The starting design is a 69-residue minibinder that lies against a bacterial universal stress protein, pairing one of its strands with the target's last strand and resting a helix alongside.

Target sequence: MYRHILVPTDGTSLSASAVKEAVSLAKTVGAMVTVLTVVHRLPTLGLGPSYPYADEFSRRAHADAERRLTEAEQEAKRGGVPCEVVKVEDRQPYEAIIETAGARGCDLIVMASHGRRGLSALVIGSETMKVLTHSKVPVLIYR

Starting binder sequence: MNKKVYLIFELLKSGKLKVYKFSTVEDMEKKAKELEGSPYLVVANLEDTPEAIEKMNEFSKILIKQLMQ

Predicted structure:
């Protein structure tokens, strides 16, 4: 059975749901969970440290990351599930996911996906597609 | 090349899982659109072996049971 589940979280209610479900799965099968979040300290548009809102952006990004990781740790504690949290700065999400899965020995990646209003259901975004094409382990996507 | 597959696990009204297997993400996405309104899971990058598929099937049953509770 799967032993070590990687769960990325971006702070949305959807990714928070993914953490909850992954913890519940891990409890049932006797696995551990690594929860990964990516922090962007600088805007991805290349604005640099001289951007007038850089300090506020950085503080908010770090606060959001700490909140996500704290919530994940509390969820795992409630479930009695071994949990590691990983914060990665200034990386593309798919790169952080692939590298963390390898570095931590994860054997499964679990991700939630959005359904878009007016569309049929599953939408595989560009970052999720990059995870699918670069992963060396199975990727489970639910909505 | 790599013997990796995409799966969809659809929860039928009977409570059984129906498994669809695809060689490409495009074919898998096409089927996912046809399943609009049904509960289902998607799996990518799984070895195309009976052992890997059965392990994922058992794991997927657990997840679907959790989501329906």
């Amino acid at each position: 059975m799967y032993r070590h589940i990687l769960v990325p979280t971006d702070g949305t209610s959807l990714s928070a749901s993914a953490v909850k479900e992954a913890v519940s799965l891990a409890k049932t099968v006797g696995a551990m969970v690594t929860v990964l979040t990516v922090v962007h300290r600088l805007p991805t548009l290349g604005l640099g440290p001289s951007y007038p809102y850089a300090d506020e952006f950085s503080r908010r990004a770090h606060a959001d990351a700490e909140r996500r990781l704290t919530e994940a740790e509390q969820e795992a504690k409630r479930g009695g599930v071994p949990c590691e949290v990983v914060k990665v700065e200034d990386r593309q999400p798919y790169e952080a996911i692939i590298e963390t899965a390898g570095a931590r020995g994860c054997d499964l990646i679990v991700m939630a996906s959005h359904g878009r209003r007016g569309l049929s259901a599953l939408v595989i975004g560009s970052e999720t597609m990059k995870v699918l094409t670069h992963s060396k382990v199975p990727v489970l996507i639910y909505r | 090349m790599n013997k990796k597959v995409y799966l969809i696990f659809e929860l039928l009204k009977s409570g059984k899982l129906k498994v669809y297997k695809f060689s490409t993400v495009e074919d898998m996405e096409k089927k996912a659109k046809e399943l609009e309104g049904s509960p289902y899971l998607v799996v990518a990058n799984l070895e195309d072996t009976p052992e890997a598929i059965e392990k994922m099937n058992e794991f997927s049953k657990i997840l679907i049971k959790q989501l329906m509770q």

The binder's third strand makes backbone hydrogen bonds from Val42 and Ala44 to target Ile141 and Val139. Its second helix sets Phe59, Ile62 and Leu63 against a hydrophobic patch around target Leu25 and Leu140, while its first helix reaches target Ile124 and Met129.

All structures and outcomes here are computed, and none comes from a binding measurement. Each trial mutates the baseline, the best binder so far, beginning with this one.

## Trial 1: Tyr40 and Asn45

What happens when Tyr40 goes to Phe and Asn45 to Glu? Tyr40 touches target Leu122 and Arg143 and hydrogen-bonds to the Leu122 backbone, while Asn45 bonds to the backbone of target Ser135 and Val137.

The pair is predicted to be neutral, and the baseline stays. Those bonds disappear, but Glu45 pairs with the backbone of target Val139, and binder Lys4 bonds to target Leu132 and Ser135. The gains may offset the losses.

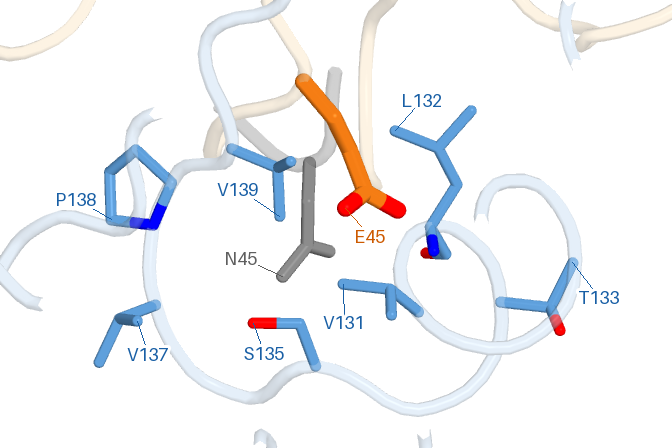
Asn45 to Glu near target Leu132, Ser135 and Val139, with the old side chain gray, the new one orange and target residues blue. Here and below, any dashes link polar atoms that lie close in one sampled model; the text goes by what most predictions agree on, which may be fewer bonds.

## Trial 2: Ser38 and Leu41

How does the binder take Ser38 to Gly with Leu41 to Tyr? Ser38 only grazes target Arg143, and Leu41 rests on target Tyr142.

Predicted affinity decreases. Gly38 stays peripheral, Tyr41 lies against target Leu140 instead, and binder Phe59 loses that same residue. The ring may crowd its neighbors, though glycine could also loosen the loop.

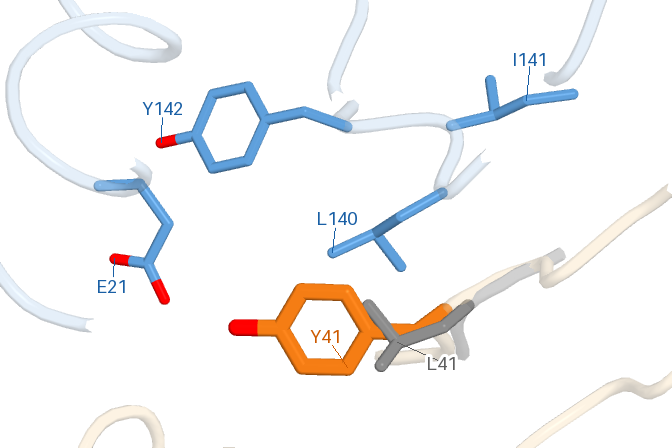
Leu41 to Tyr, with target Leu140 and Tyr142.

## Trial 3: Ile62 and Leu67

What about two aromatics, Ile62 to Trp and Leu67 to Tyr? Ile62 contacts target Leu25 and Thr28, and Leu67 contacts target Glu21 and Tyr142.

The design ranks lower. Trp62 keeps only Thr28, and Tyr67 gives up both partners to brush target Ser24 and Leu25. One or both rings probably fit less snugly than the aliphatic side chains.

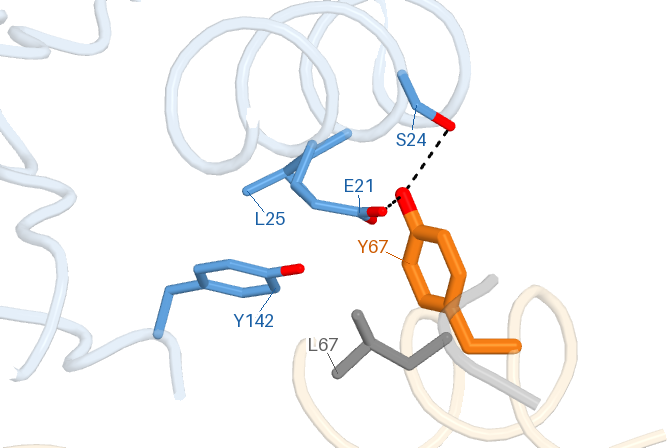
Leu67 to Tyr, with target Glu21, Ser24, Leu25 and Tyr142.

## Trial 4: Glu36 and Ala44

What follows from Glu36 to Tyr and Ala44 to Leu? Glu36 touches target Ser120, while Ala44 sits against target Leu132 and pairs with Val139.

This is a poorer predicted binder. Tyr36 finds target Leu119, but Leu44 hardly meets either of alanine's partners, and the backbone bond is gone. Extra bulk may be prying the strands apart, although the two mutations cannot be separated.

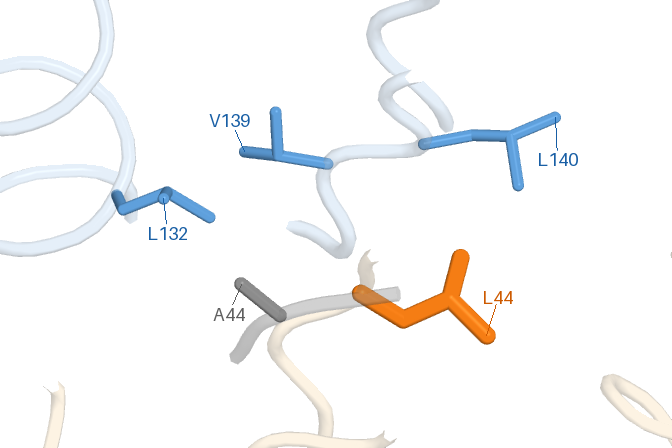
Ala44 to Leu, with target Leu132, Val139 and Leu140.

## Trial 5: Leu63

What does Leu63 to Phe do? This residue of the second helix nestles among target Leu25, Leu140 and Tyr142.

Predicted affinity increases, and Phe63 joins the baseline. The ring keeps those partners and also reaches target Glu21 and Val110. It likely fills hydrophobic space that leucine leaves open. Nearby, binder Leu41 picks up target Leu140, and binder Ile62 shifts from target Leu25 to Val29.

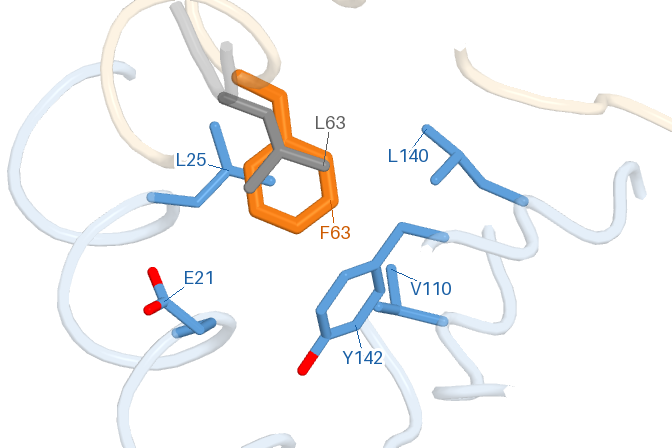
Leu63 to Phe among target Glu21, Leu25, Val110, Leu140 and Tyr142.

## Trial 6: Leu67

How does Leu67 to Met fare? Near the end of the second helix, the leucine spans target Glu21 and Tyr142.

The mutation is predicted to be deleterious. Met67 retains Tyr142 but lets go of Glu21, a contact that tyrosine also lost. Leucine's branched shape may be better at covering both.

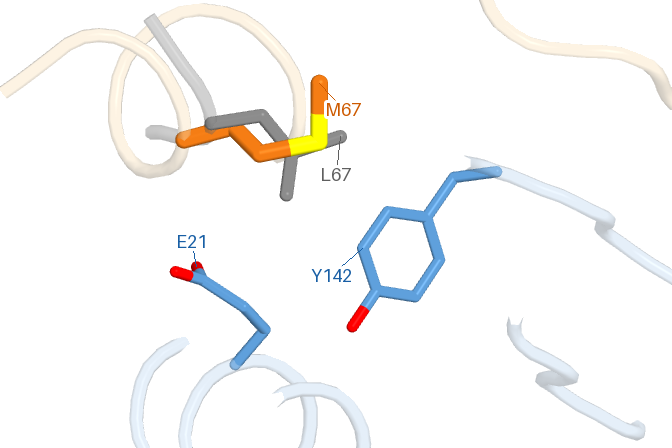
Leu67 to Met, with target Glu21 and Tyr142.

## Trial 7: Leu35

What comes of Leu35 to Asp? This residue of the first helix has only a glancing contact with target Arg143.

It yields a poorer predicted binder. Asp35 touches target Leu119 and forms no salt bridge with Arg143, which binder Tyr40 also loses. Aspartate is unfavorable in most helical positions, so the cost may lie partly in the binder's own fold.

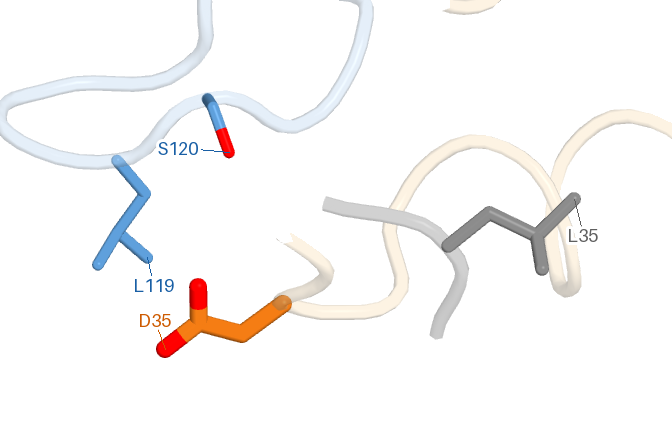
Leu35 to Asp near target Leu119 and Ser120, with the old binder laid onto the new pose.

## Trial 8: Leu46 and Lys55

What is the effect of Leu46 to Phe plus Lys55 to Arg? Leu46 lies on target Pro138, and Lys55 on target Met1 and Tyr2.

Together they are predicted to be harmful. Phe46 finds nothing beyond Pro138, and Arg55 holds only Met1. Losing Tyr2 may matter, since lysine's long hydrocarbon stem can lie well against an aromatic ring, but either mutation could be responsible.

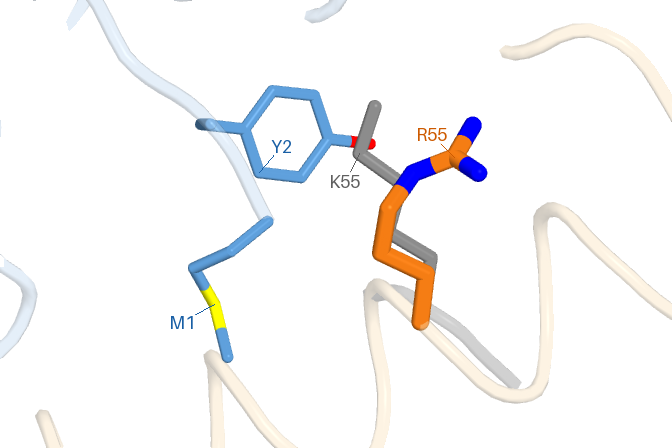
Lys55 to Arg, with target Met1 and Tyr2.

## Trial 9: Met56

Where does Met56 to Trp lead? In the baseline, the methionine fits against target Tyr2 and Pro138.

Predicted affinity decreases sharply. Trp56 leaves Pro138, hydrogen-bonds to Tyr2 and reaches target Leu108 and Leu140, both of which binder Phe59 loses. The rigid indole probably disturbs how the helix sits, at a cost its new contacts cannot repay.

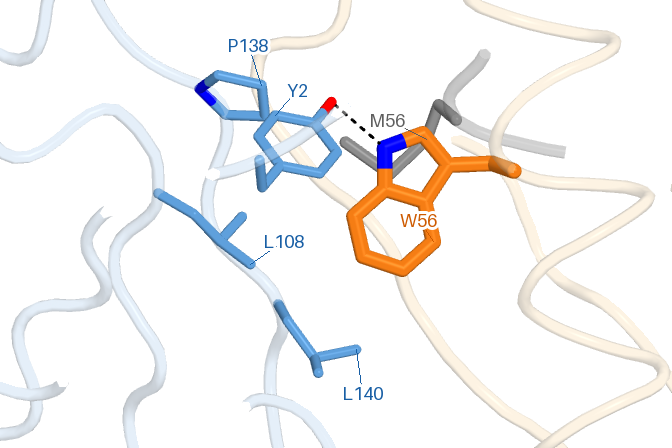
Met56 to Trp, with target Tyr2, Leu108, Pro138 and Leu140.

## Trial 10: Gly37

What if Gly37 goes to Ser? It sits in the loop before the third strand, only just within reach of target Arg143.

The variant ranks lower. Ser37 merely skims target Ser120, so the contacts do not explain the result. The loop may need a backbone shape that glycine adopts more easily.

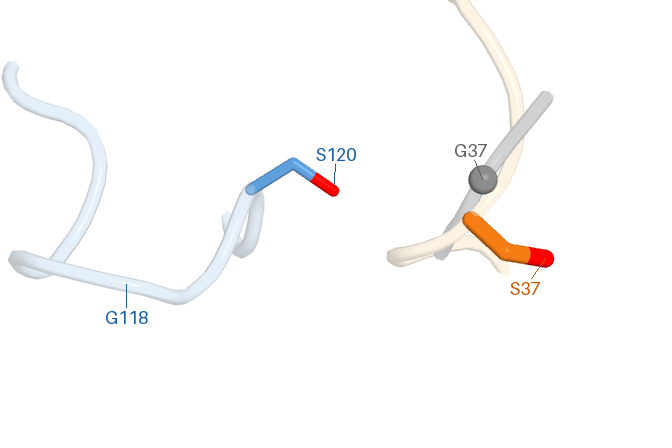
Gly37 to Ser, with target Gly118 and Ser120.

## Trial 11: Tyr40

How does Tyr40 to Glu play out? In this baseline, the tyrosine lies against target Arg143 and hydrogen-bonds to it and to the backbone of target Leu122.

The swap is predicted to be harmful. Glu40 makes only faint contact with target Ile141, Tyr142 and Arg143, and no salt bridge appears. Since phenylalanine was tolerated in the first trial's pair, the ring may matter more than the hydroxyl.

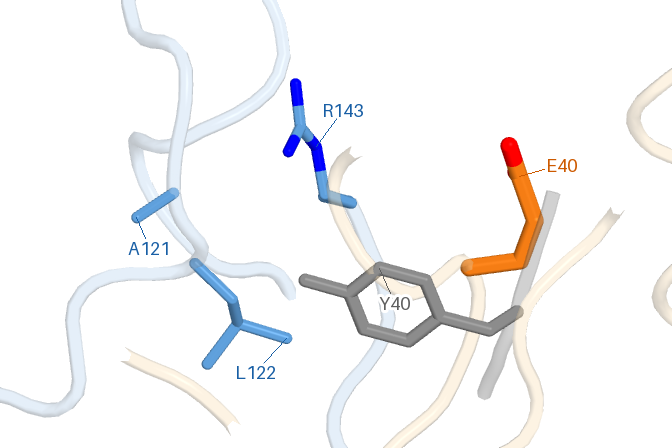
Tyr40 to Glu, with target Ala121, Leu122 and Arg143.

## Trial 12: Val42

What does Val42 to Ala change? The valine touches target Leu122 and pairs with the backbone of target Ile141.

Predicted affinity decreases. Ala42 preserves both interactions, so no lost partner accounts for this. Valine buries more hydrophobic surface and favors strand geometry more than alanine does, and either property could be the reason.

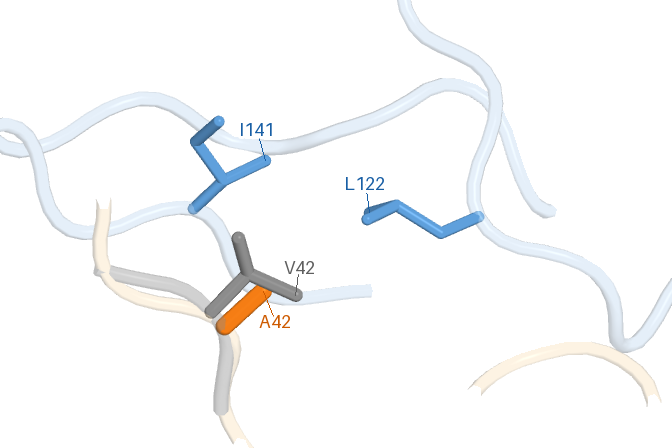
Val42 to Ala, with target Leu122 and Ile141.

## Trial 13: Glu29 and Ala44

How do Glu29 to Arg and Ala44 to Asn work together? Binder Glu29 leans on target Ile124, while Ala44 contacts target Leu132 and bonds to the Val139 backbone.

The result is a much poorer predicted binder. Arg29 moves to target Met129, Asn44 keeps alanine's contacts, and binder Tyr40 loses target Arg143. These shifts hardly explain so large a drop. A polar amide beside Leu132 may be costly, as may the charge reversal.

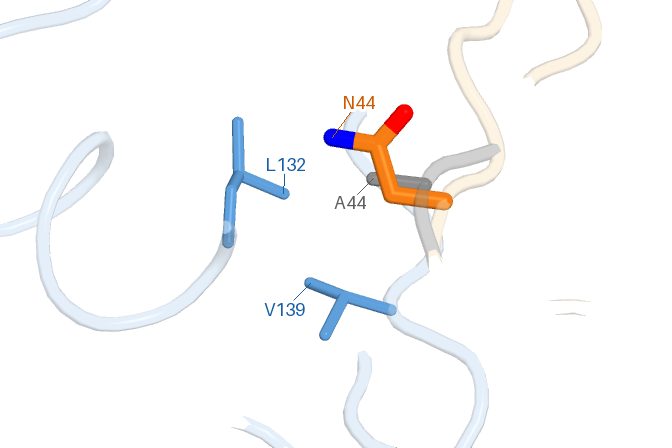
Ala44 to Asn, with target Leu132 and Val139.

## Trial 14: Val43

What difference does Val43 to Ile make? From the third strand, the valine lightly touches target Pro138, Val139 and Leu140.

The mutation is predicted to be deleterious. Ile43 meets Leu140 more fully, and binder Phe59 regains target Ile5, so the contacts offer no explanation. The added carbon might strain the surrounding packing.

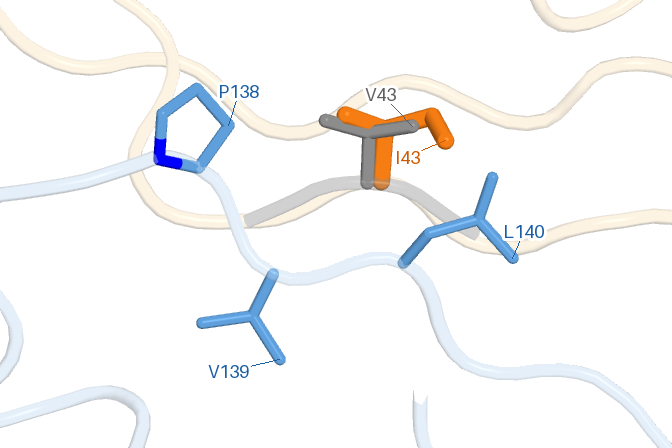
Val43 to Ile, with target Pro138, Val139 and Leu140.

## Trial 15: Phe63

What happens with Phe63 to Met? The ring contacts target Glu21, Leu25, Val110, Leu140 and Tyr142.

This design ranks lower. Met63 reaches only the partners leucine had, and binder Gln66 loses its bonds to the backbone of target Glu21 and Leu25. Hydrophobicity alone seems insufficient here, and the ring's breadth probably counts.

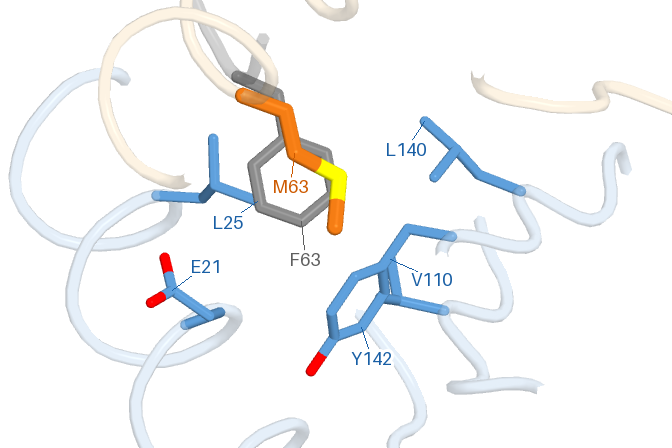
Phe63 to Met among target Glu21, Leu25, Val110, Leu140 and Tyr142.

## Trial 16: Glu29 and Phe63

What about Glu29 to Tyr alongside Phe63 to Pro? Binder Glu29 touches target Ile124, and Phe63 occupies the pocket lined by target Leu25, Val110 and Leu140.

Predicted affinity decreases steeply. Tyr29 engages the target loop from Leu122 to Ile124, with hydrogen bonds to its backbone, but Pro63 keeps only Leu25. Proline is the likelier cause, as it largely vacates the pocket and tends to break helices, though tyrosine's own effect is unknown.

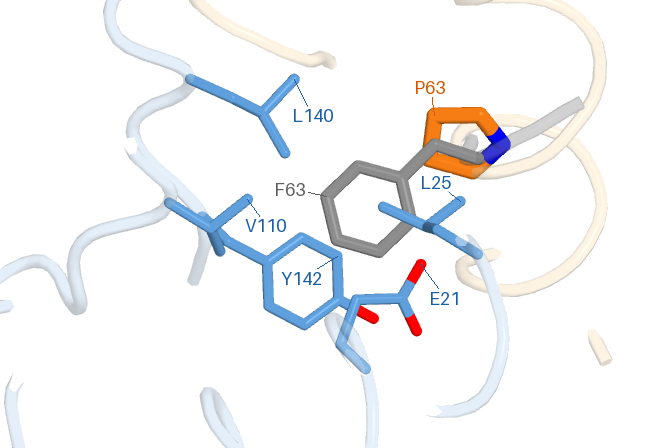
Phe63 to Pro, with target Glu21, Leu25, Val110, Leu140 and Tyr142.

## Trial 17: Leu41 and Phe59

How do Leu41 to Val and Phe59 to Ile fare? Leu41 contacts target Leu140 and Tyr142, while Phe59 contacts target Met1, Tyr2, Leu25, Val29, Leu108 and Leu140.

The pair is predicted to be beneficial, and both mutations enter the baseline. Val41 keeps Leu140 alone, and Ile59 gives up Leu108 and Leu140. Binder Tyr40 loses target Arg143, while binder Val25, Met28 and Glu29 make new contacts with target Ile124. Smaller side chains may let the whole binder settle more comfortably, but neither mutation can be credited alone.

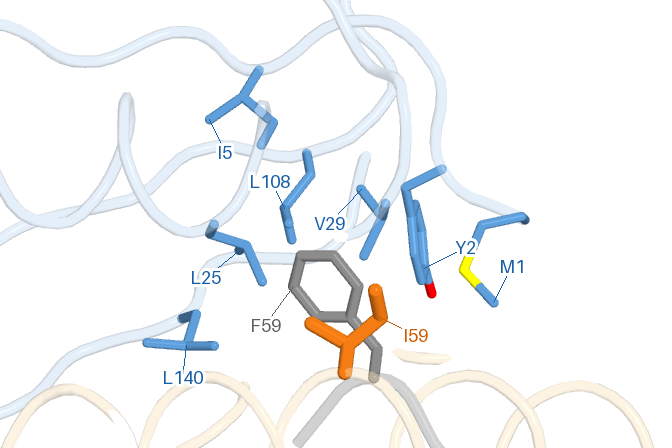
Phe59 to Ile, with target Met1, Tyr2, Leu25, Val29, Leu108 and Leu140.

## Trial 18: Asn45 and Phe63

What results from Asn45 to Tyr with Phe63 to Met? Asn45 now touches target Leu132 and bonds to its backbone, and Phe63 still sits between target Leu25, Val110 and Tyr142.

The combination ranks lower. Tyr45 trades that bond for backbone pairing with target Val139, while Met63 loses Leu25 and Val110. Binder Val42 also loses side-chain contact with target Leu122 and Ile141. Given methionine's earlier result alone, it probably contributes.

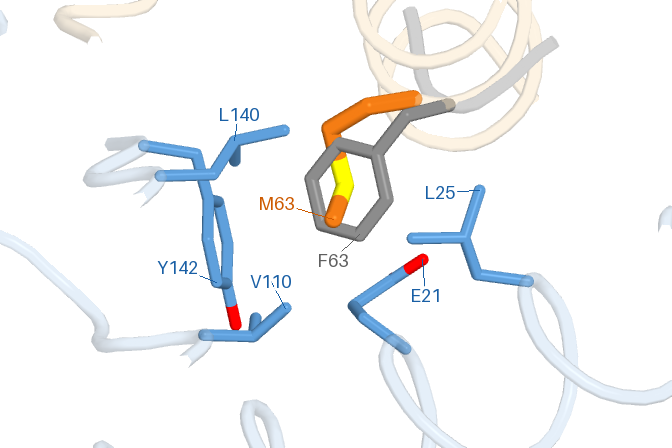
Phe63 to Met, with target Glu21, Leu25, Val110, Leu140 and Tyr142.

## Trial 19: Ala44 and Gln66

What do Ala44 to Met and Gln66 to Lys bring? Ala44 abuts target Leu132 and pairs with Val139, while Gln66 hydrogen-bonds to target Glu21, Ser24 and Leu25.

They make a poorer predicted binder. Met44 keeps alanine's contacts and adds target Ile124, but Lys66 exchanges glutamine's network for a bond to target Thr28. An amide both donates and accepts hydrogen bonds, whereas lysine only donates, which may explain part of the loss.

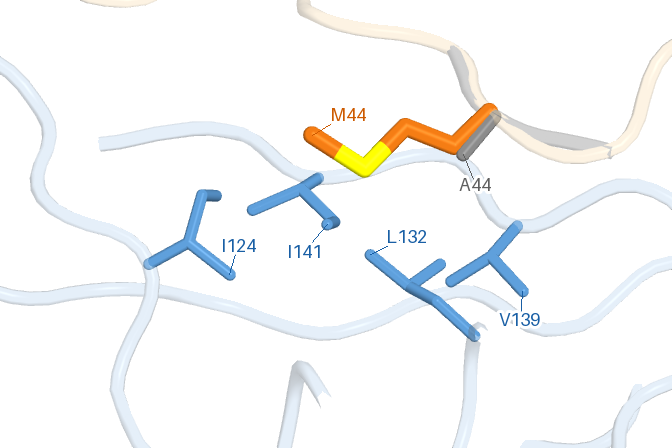
Ala44 to Met, with target Ile124, Leu132, Val139 and Ile141.

## What this target wants

The best design comes from trial 17 and carries Leu41 to Val, Phe59 to Ile and Leu63 to Phe. It ranks far higher than the start, and its interface is predicted with confidence.

Final binder sequence: MNKKVYLIFELLKSGKLKVYKFSTVEDMEKKAKELEGSPYVVVANLEDTPEAIEKMNEISKIFIKQLMQ

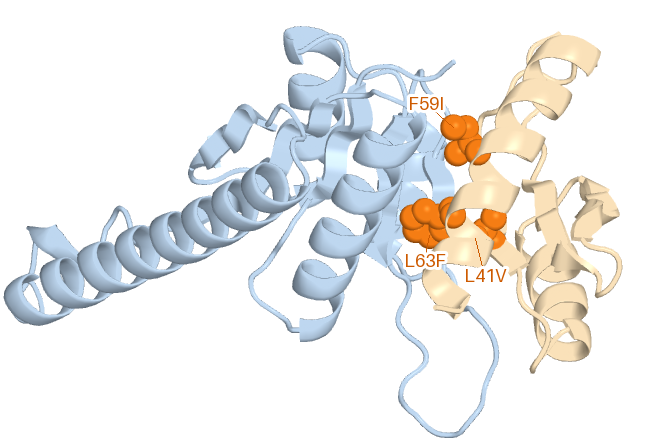
The final complex, with the target pale blue, the binder pale orange and side chains that differ from the start as orange spheres.

The predictions favor a binder strand paired with target Val139 and Ile141 and lined with compact hydrophobic residues: Val41, Val42, Val43 and Ala44. Shrinking Val42 or enlarging Val43 is predicted to be harmful. Every replacement of Ala44 also ranks lower, though each comes with another mutation. Leading into this strand, the predictions prefer Leu35, Gly37 and an aromatic residue at position 40.

On the binder's second helix, the clearest preference is for Phe63 in the pocket formed by target Leu25, Val110, Leu140 and Tyr142. Around it, the favored design has aliphatic Met56, Ile59, Ile62 and Leu67, with Lys55 against target Tyr2 and Gln66 supplying hydrogen bonds at the rim. The first helix adds contacts with target Ile124.

The predictions argue against tryptophan at binder position 56, methionine or proline at 63, and acidic residues at 35 or 40. They also caution against adding bulk just to gain contacts, since fit appears to matter more on this surface.